Minibinder mutants against a clostridial GNAT family acetyltransferase

The target was a GNAT family acetyltransferase from Clostridia.

Target sequence: MKKNVPADERQMRDMGDTPKIEETTFYHINYYLYGKAFKGSYQGMRFRLARNPLENVFFKPKEVQNAGTLMATVWPEPFSYENTDDEKKLTKEFPFSEDGKLAAVDWFNEQYESRKEEWDAAKHTDWSSLRK

Starting binder sequence: SAEARRREIIEFLRDFLEWLAENKREARMSPRDLRLFRRLERENRRLLRRAERGEDVSREFERYFRRHAEVLIEFYKRQ

Modelled complex:
Amino acid sequence: MKKNVPADERQMRDMGDTPKIEETTFYHINYYLYGKAFKGSYQGMRFRLARNPLENVFFKPKEVQNAGTLMATVWPEPFSYENTDDEKKLTKEFPFSEDGKLAAVDWFNEQYESRKEEWDAAKHTDWSSLRK
Amino acid sequence: SAEARRREIIEFLRDFLEWLAENKREARMSPRDLRLFRRLERENRRLLRRAERGEDVSREFERYFRRHAEVLIEFYKRQ
Repeated sequence: MKKNVPADERQMRDMGDTPKIEETTFYHINYYLYGKAFKGSYQGMRFRLARNPLENVFFKPKEVQNAGTLMATVWPEPFSYENTDDEKKLTKEFPFSEDGKLAAVDWFNEQYESRKEEWDAAKHTDWSSLRK
Repeated sequence: SAEARRREIIEFLRDFLEWLAENKREARMSPRDLRLFRRLERENRRLLRRAERGEDVSREFERYFRRHAEVLIEFYKRQ
């Protein structure tokens, strides 16, 4: 049981040990029109998908809704997006569409595979010794 | 402006009624989803009539939008 888990960590989805990060878990593209981000973790790699700019535009015309992008970010454990130094983050933008969402998920899997040793090292870090 | 905001509200309310008409045919709506959407539809139509008559419904629309967002966010998580 994790009584002391910060609220922002409860928002993060652990993808577990599936063979890859599955696109079907990332919600419908329209979820991202509400100024919400998806945050997840996969085998030592943390990732975030969100509209850029991050704002609620659901009530706006389609031209405004589609003017943004999907911003995908990866970084190593253990910290949240907000508490991780920018130099540890890698970001790529995709079209704001279901096809762009699929491309972003492919990119997450590419980042995982291409930097696997970095993610494995981050995954094995003992968090309890750092928190005291 | 207030008139521009009222027009935006009307456009949204009409667009959502179109969305409901189109999406009632989808197999992914549960009975609970349908009950929630029927409530949203009734509120939508009341606000739309008032806005079309020239009333400023901005405060009621904001409360409606919050309920709309709660329902739709959960719906889009399951799609």

All structures were computer models, and every effect on binding was predicted from them rather than measured.

1. F65S+K77Y changed two residues in helix 3 of the starting binder, the first parent. F65 had rested against target F59, and K77 against target Y27 and Y31. Relative to the parent, the pair greatly weakened the predicted association. The mutant could not be placed reliably on the target. Losing the ring at 65 may have removed useful packing, but the two effects could not be separated.

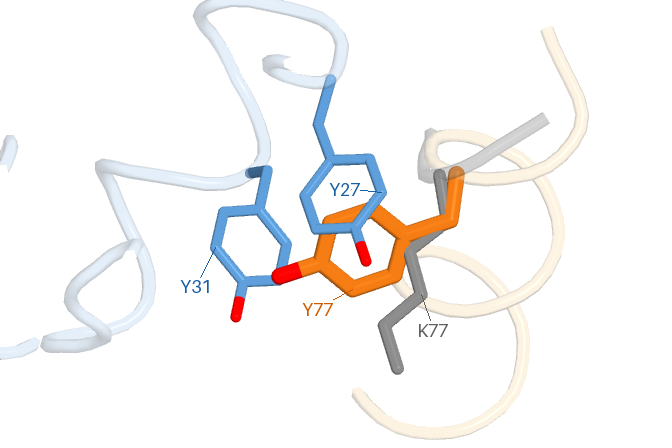
K77Y overlaid on the parent's pose, with the old side chain gray, the new one orange, and target Y27 and Y31 blue. The close-ups each come from a single predicted structure, whose polar contacts are dashed; the text counts only contacts that most of the models share.

2. F65Y+K77L added a hydroxyl to the ring touching target F59 and put leucine in place of the lysine beside target Y27 and Y31. Benchmarked against the parent, this mutant ranked far lower for predicted binding. No dependable binding geometry emerged. A hydroxyl in a nonpolar contact or the loss of the long, charged lysine could have been responsible.

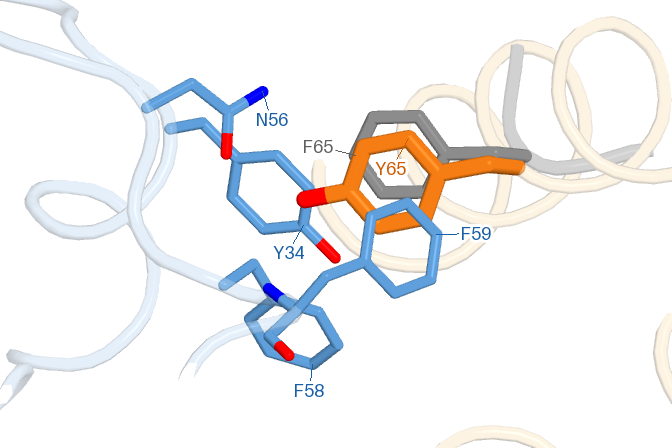
F65Y overlaid on the parent's pose, near target Y34, N56, F58 and F59.

3. Y76H replaced a helix 3 tyrosine that lay against target H28, N30 and Y31, with a hydrogen bond to N30 and a backbone-to-backbone one to H28. Under this mutation, interaction with the target was predicted to be strongly disfavoured. The modelled complex was too uncertain to assign contacts. The smaller, more polar imidazole probably made a poor substitute for the tyrosine ring.

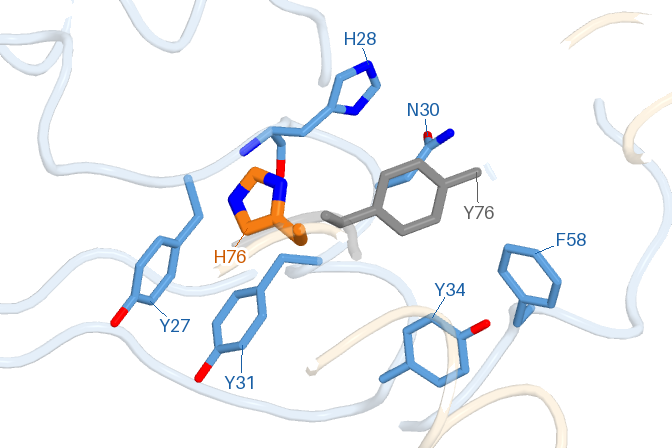
Y76H overlaid on the parent's pose, among target H28, N30, Y31 and Y34.

4. The mutation D15T was made in helix 1, where the aspartate had no consistent contact with the target. The predicted outcome for binding was an improvement, and this mutant became the parent. T15 only grazed target F59, but the binder shifted. Its W19 met target F58, its F12 and H68 left that residue, and its F61 left target F59. Removing a charge near this aromatic pair may have made the patch easier to bury.

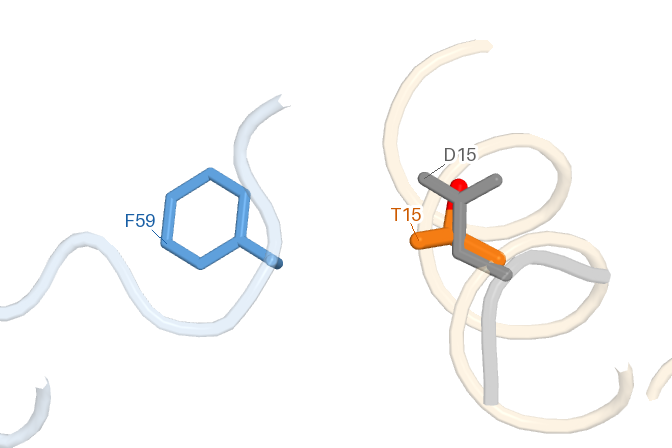
D15T beside target F59, with the earlier binder overlaid on the mutant's pose.

5. T15E+Y76L altered the threonine at the edge of target F59 and the tyrosine engaging target H28, N30 and Y31. Relative to the parent, the mutations sharply weakened the computed association. No trustworthy placement was obtained. Both the return of an acid to position 15 and the loss of the ring at 76 were plausible causes.

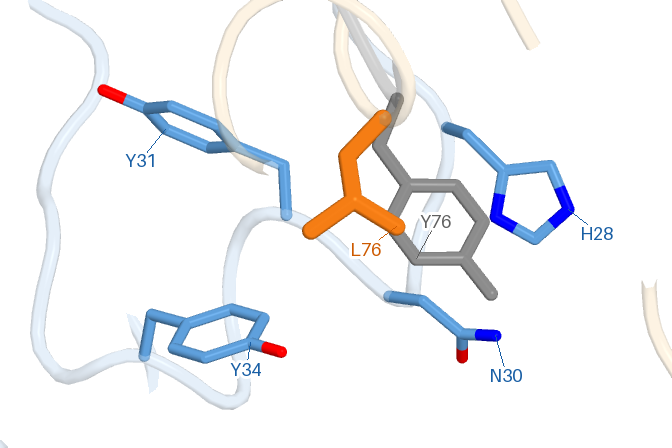
Y76L overlaid on the parent's pose, near target H28, N30, Y31 and Y34.

6. E22R+Y76F reversed the charge of a helix 1 residue with no lasting target contact and removed the hydroxyl from Y76, beside target H28, N30 and Y31. Benchmarked against the parent, the mutant ranked about equally for predicted binding and was not kept. R22 found no steady partner. F76 retained the packing and backbone hydrogen bond and also reached target Y34 and F58, but lost the hydrogen bond to target N30. The ring therefore seemed more important than its hydroxyl.

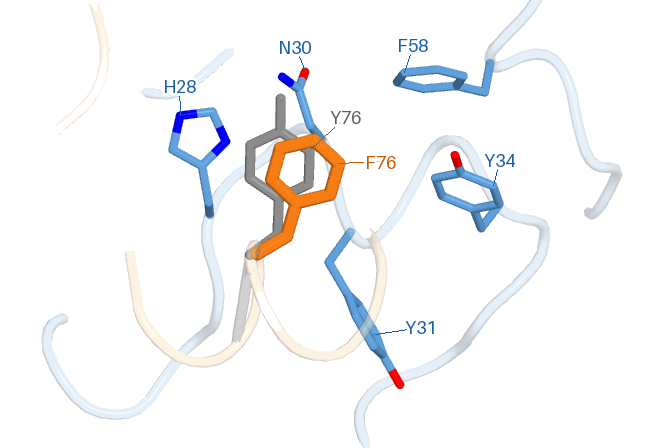
Y76F among target H28, N30, Y31, Y34 and F58.

7. F12V shrank a helix 1 residue that leaned on target F59. Under this mutation, the modelled interaction was strongly favoured, and the mutant became the parent. V12 only brushed target F59. Binder W19 moved from target F58 to target K62 and Q65, binder F65 gained contact with target F58, and binder H68 lost a hydrogen bond to target Y34. The smaller side chain may have relieved crowding and let its neighbours settle around the target's phenylalanines.

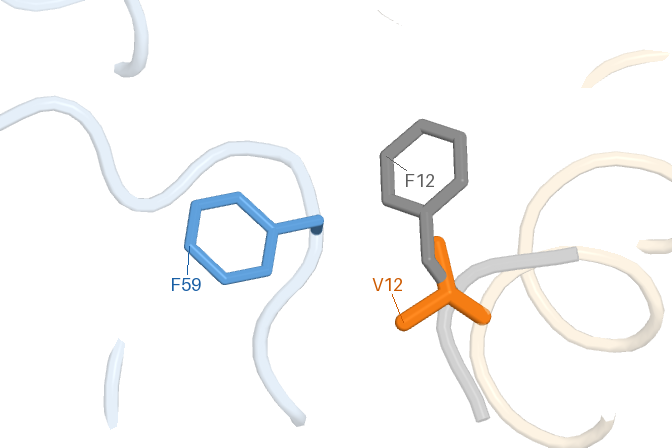
F12V beside target F59.

8. F16Y added a hydroxyl to a helix 1 ring that sat against target F58 and F59. The predicted outcome for binding was a decline. Y16 kept both partners, but binder F65 and A69 lost target F58, while binder W19 exchanged target K62 for N30 and F58. The polar group probably fitted this hydrophobic cluster poorly and disturbed the packing around it.

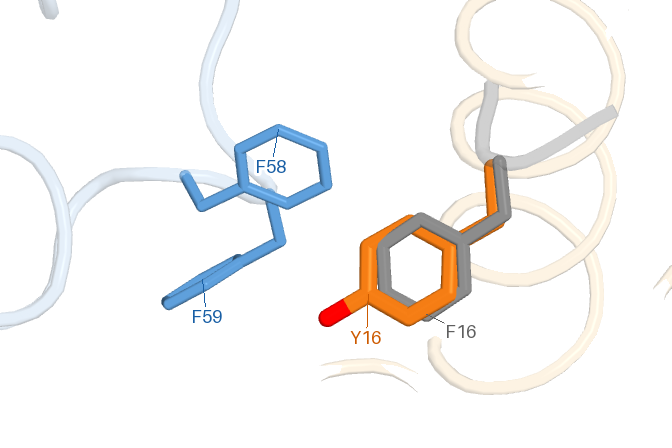
F16Y beside target F58 and F59.

9. W19D+L72A replaced the helix 1 tryptophan touching target K62 and Q65 and the helix 3 leucine touching target Y34. Relative to the parent, the pair weakened the predicted association. D19 made only glancing contact with target F58 and K62, and A72 scarcely reached target Y34. Thinner packing on that tyrosine or a new charge near the aromatic patch could have explained the loss, but neither mutation was tested alone.

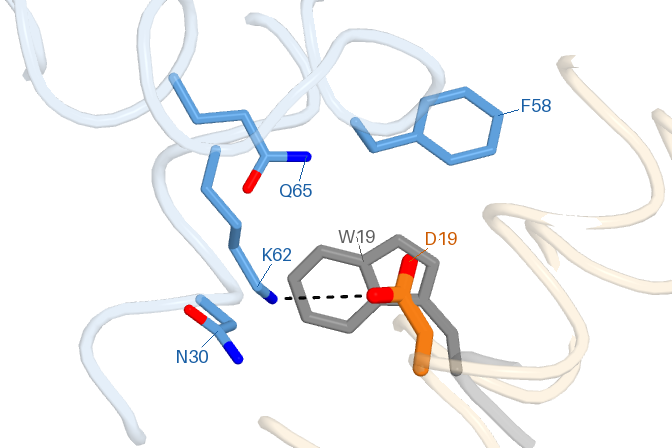
W19D near target N30, F58, K62 and Q65.

10. Y76A removed the ring that, in this parent, contacted target H28, N30, Y31 and Y34. Benchmarked against the parent, the mutant ranked far lower for computed binding. A76 kept the backbone hydrogen bond to target H28 and still touched N30 and Y31, but the binder shifted. Its V12 reached target P61 and its L72 reached target F58, while W19 lost target K62 and Q65 and E22 lost a salt bridge to target K62. The backbone bond apparently could not hold the pose without the ring.

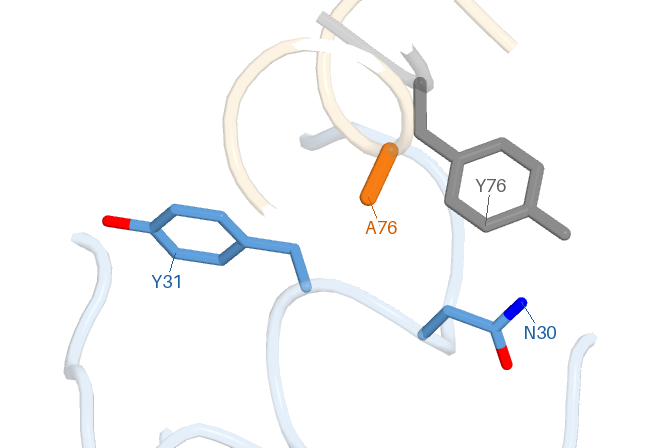
Y76A near target N30 and Y31, with the earlier binder overlaid on the mutant's pose.

11. A69W enlarged a helix 3 alanine tucked against target Y34 and F58. Under this mutation, interaction with the target was predicted to be disfavoured. W69 kept both contacts and extended to target V5 and K36, so the contacts alone did not explain the result. The indole may have been too bulky for a place where the helix ran close to the target.

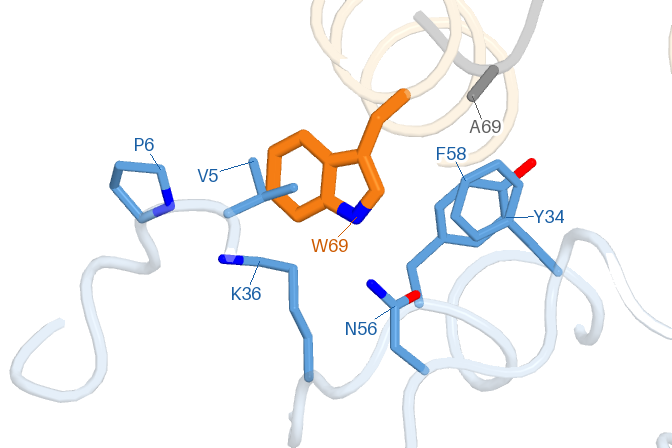
A69W among target V5, Y34, K36 and F58.

12. Y76I put a branched aliphatic side chain in place of the ring lying on target H28, N30, Y31 and Y34. The computed outcome for binding was a decline. I76 touched only target N30 and Y31, and both hydrogen bonds disappeared. The binder moved, bringing helix 1 onto target K60 and P61 and taking its F16 off target F59. Isoleucine probably could not reproduce the ring's broad, flat surface.

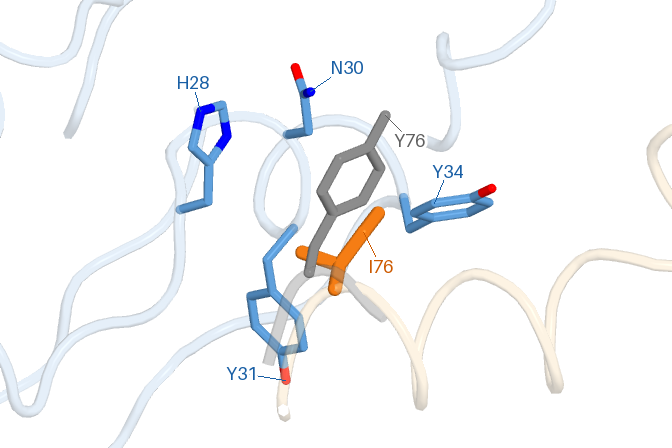
Y76I near target H28, N30, Y31 and Y34.

13. K77F changed only the lysine that lay against target Y27 and Y31. Relative to the parent, it greatly weakened the predicted association. The mutant had no reliable bound arrangement. Lysine can lay its flexible chain along tyrosine rings while its charge stays solvated or attracts a ring face, a combination that phenylalanine presumably could not replace.

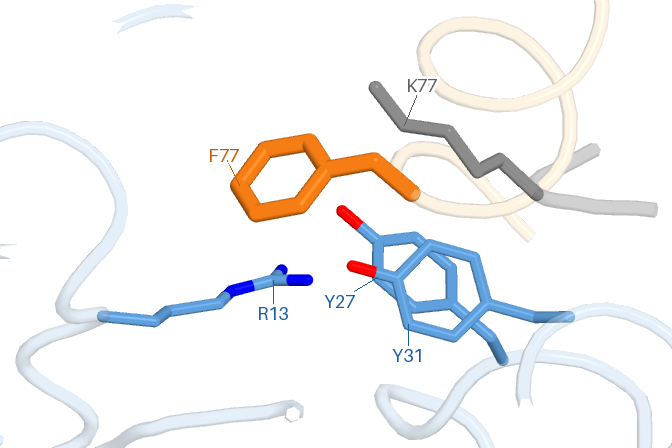
K77F near target R13, Y27 and Y31.

14. Y76M substituted a flexible chain for the tyrosine contacting target H28, N30, Y31 and Y34. Benchmarked against the parent, this mutant ranked much lower for predicted binding. M76 touched target N30, Y34 and F58 but made neither hydrogen bond. In the shifted pose, binder F16 left target F59, and binder E11 approached the similarly charged target E63. Hydrophobicity alone seemed insufficient at position 76.

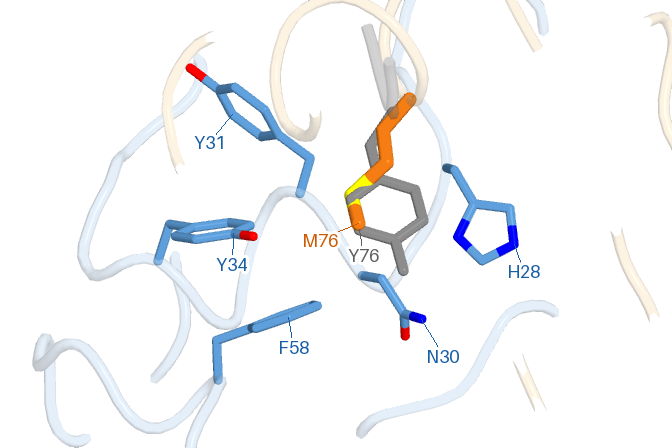
Y76M among target H28, N30, Y31, Y34 and F58.

15. L72A+I73A trimmed two neighbours in helix 3. L72 had touched target Y34, and I73 target Y31, Y34 and K36. Under these mutations, the modelled interaction was disfavoured. The alanines kept the same partners, but binder W19 lost target K62 and Q65, and the salt bridge from binder E22 to target K62 broke. Methyl groups probably covered the target's tyrosines less fully than the larger side chains had.

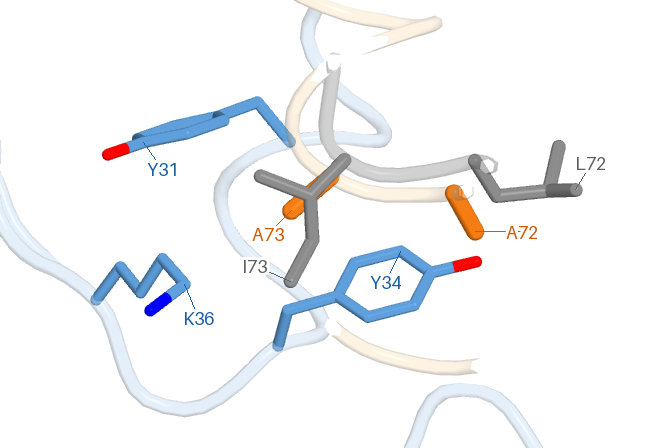
L72A+I73A beside target Y31, Y34 and K36.

16. W19N+E22I was made in helix 1, where W19 rested on target K62 and Q65 and E22 formed the salt bridge to K62. The predicted outcome for binding was an improvement, and both mutations passed into the parent. N19 lightly touched target F58 and K62, and I22 had no persistent contact. These contacts did not explain the gain, and neither mutation could be credited alone, but the tryptophan and salt bridge appeared dispensable.

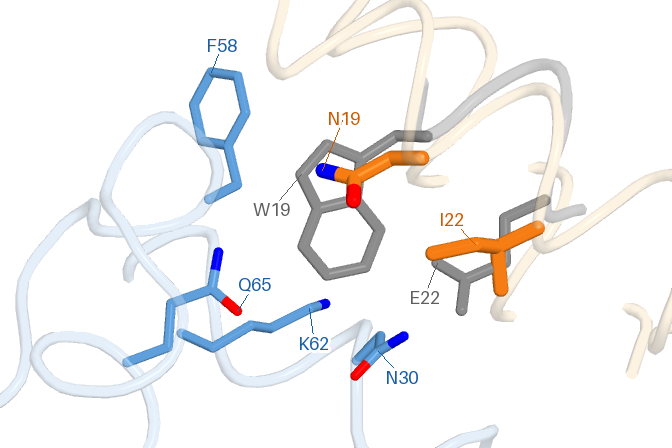
W19N+E22I near target N30, F58, K62 and Q65.

17. E26Q+I73M neutralised a helix 1 glutamate with no regular target contact and replaced the isoleucine against target Y31, Y34 and K36. Relative to the parent, the pair weakened the computed association. Q26 gained no steady partner and M73 touched the same three residues, leaving the cause unclear. The more rigid isoleucine may have fitted better, although an effect of E26Q could not be excluded.

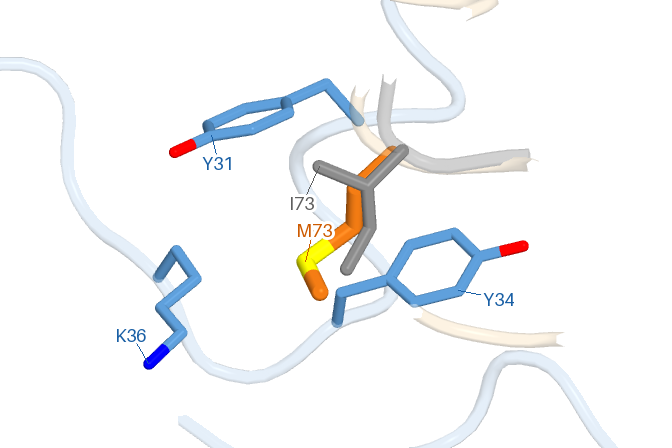
I73M beside target Y31, Y34 and K36.

18. F65M+K77R changed the phenylalanine against target F58 and F59 and the lysine against target Y27 and Y31. Benchmarked against the parent, the mutant ranked lower for predicted binding. Both new residues kept those partners, while binder H68 gained target F58 and binder V12 lost target F59. Because hydrophobicity and charge were preserved, side-chain shape probably mattered at one or both positions.

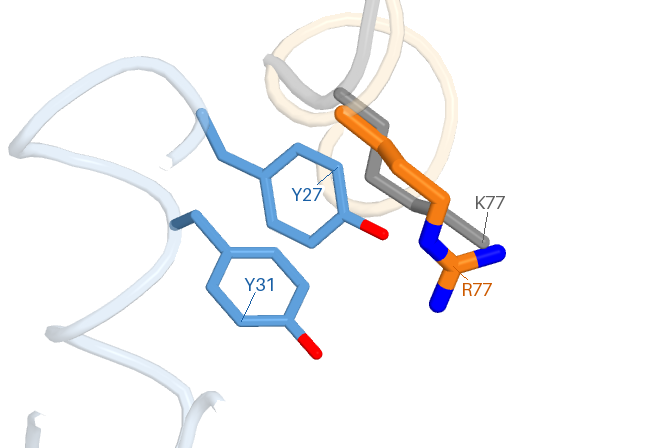
K77R beside target Y27 and Y31.

The best design in the series was mutant 16, which carried F12V+D15T+W19N+E22I. It ranked far above the starting binder for predicted binding, and its interface was modelled with confidence.

Final binder sequence: SAEARRREIIEVLRTFLENLAINKREARMSPRDLRLFRRLERENRRLLRRAERGEDVSREFERYFRRHAEVLIEFYKRQ

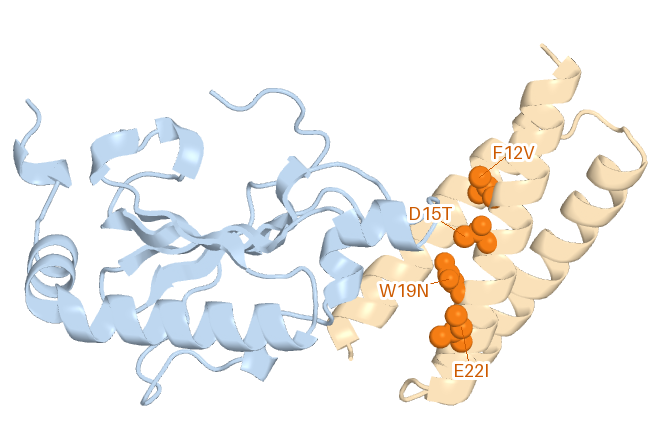
The whole final complex, with the target pale blue, the binder pale orange, and side chains that differ from the start as orange spheres.

Overall, the predictions favoured a binder that covered two aromatic patches on the target. At target F58 and F59, the preferred arrangement was phenylalanine at binder positions 16 and 65, a compact valine at 12 and an uncharged threonine at 15. A small alanine at binder position 69 linked this patch to target Y34.

Along the target stretch from Y27 to K36, the predictions favoured a six-membered aromatic ring at binder position 76, either tyrosine or apparently phenylalanine, with its backbone hydrogen bonded to target H28. Binder Q79 also rested on that histidine. Lysine suited position 77, and branched hydrophobic residues seemed to suit 72 and 73, although the evidence for those two, as for 65, came only from paired mutations.

The changes to avoid, by these predictions, were histidine or a nonaromatic residue at 76, phenylalanine at 77, large rings at 12 or 69, and a hydroxyl on the ring at 16. Close contact with target K62 and Q65 appeared unnecessary, and fit around the aromatic patches seemed to matter more than reaching additional residues.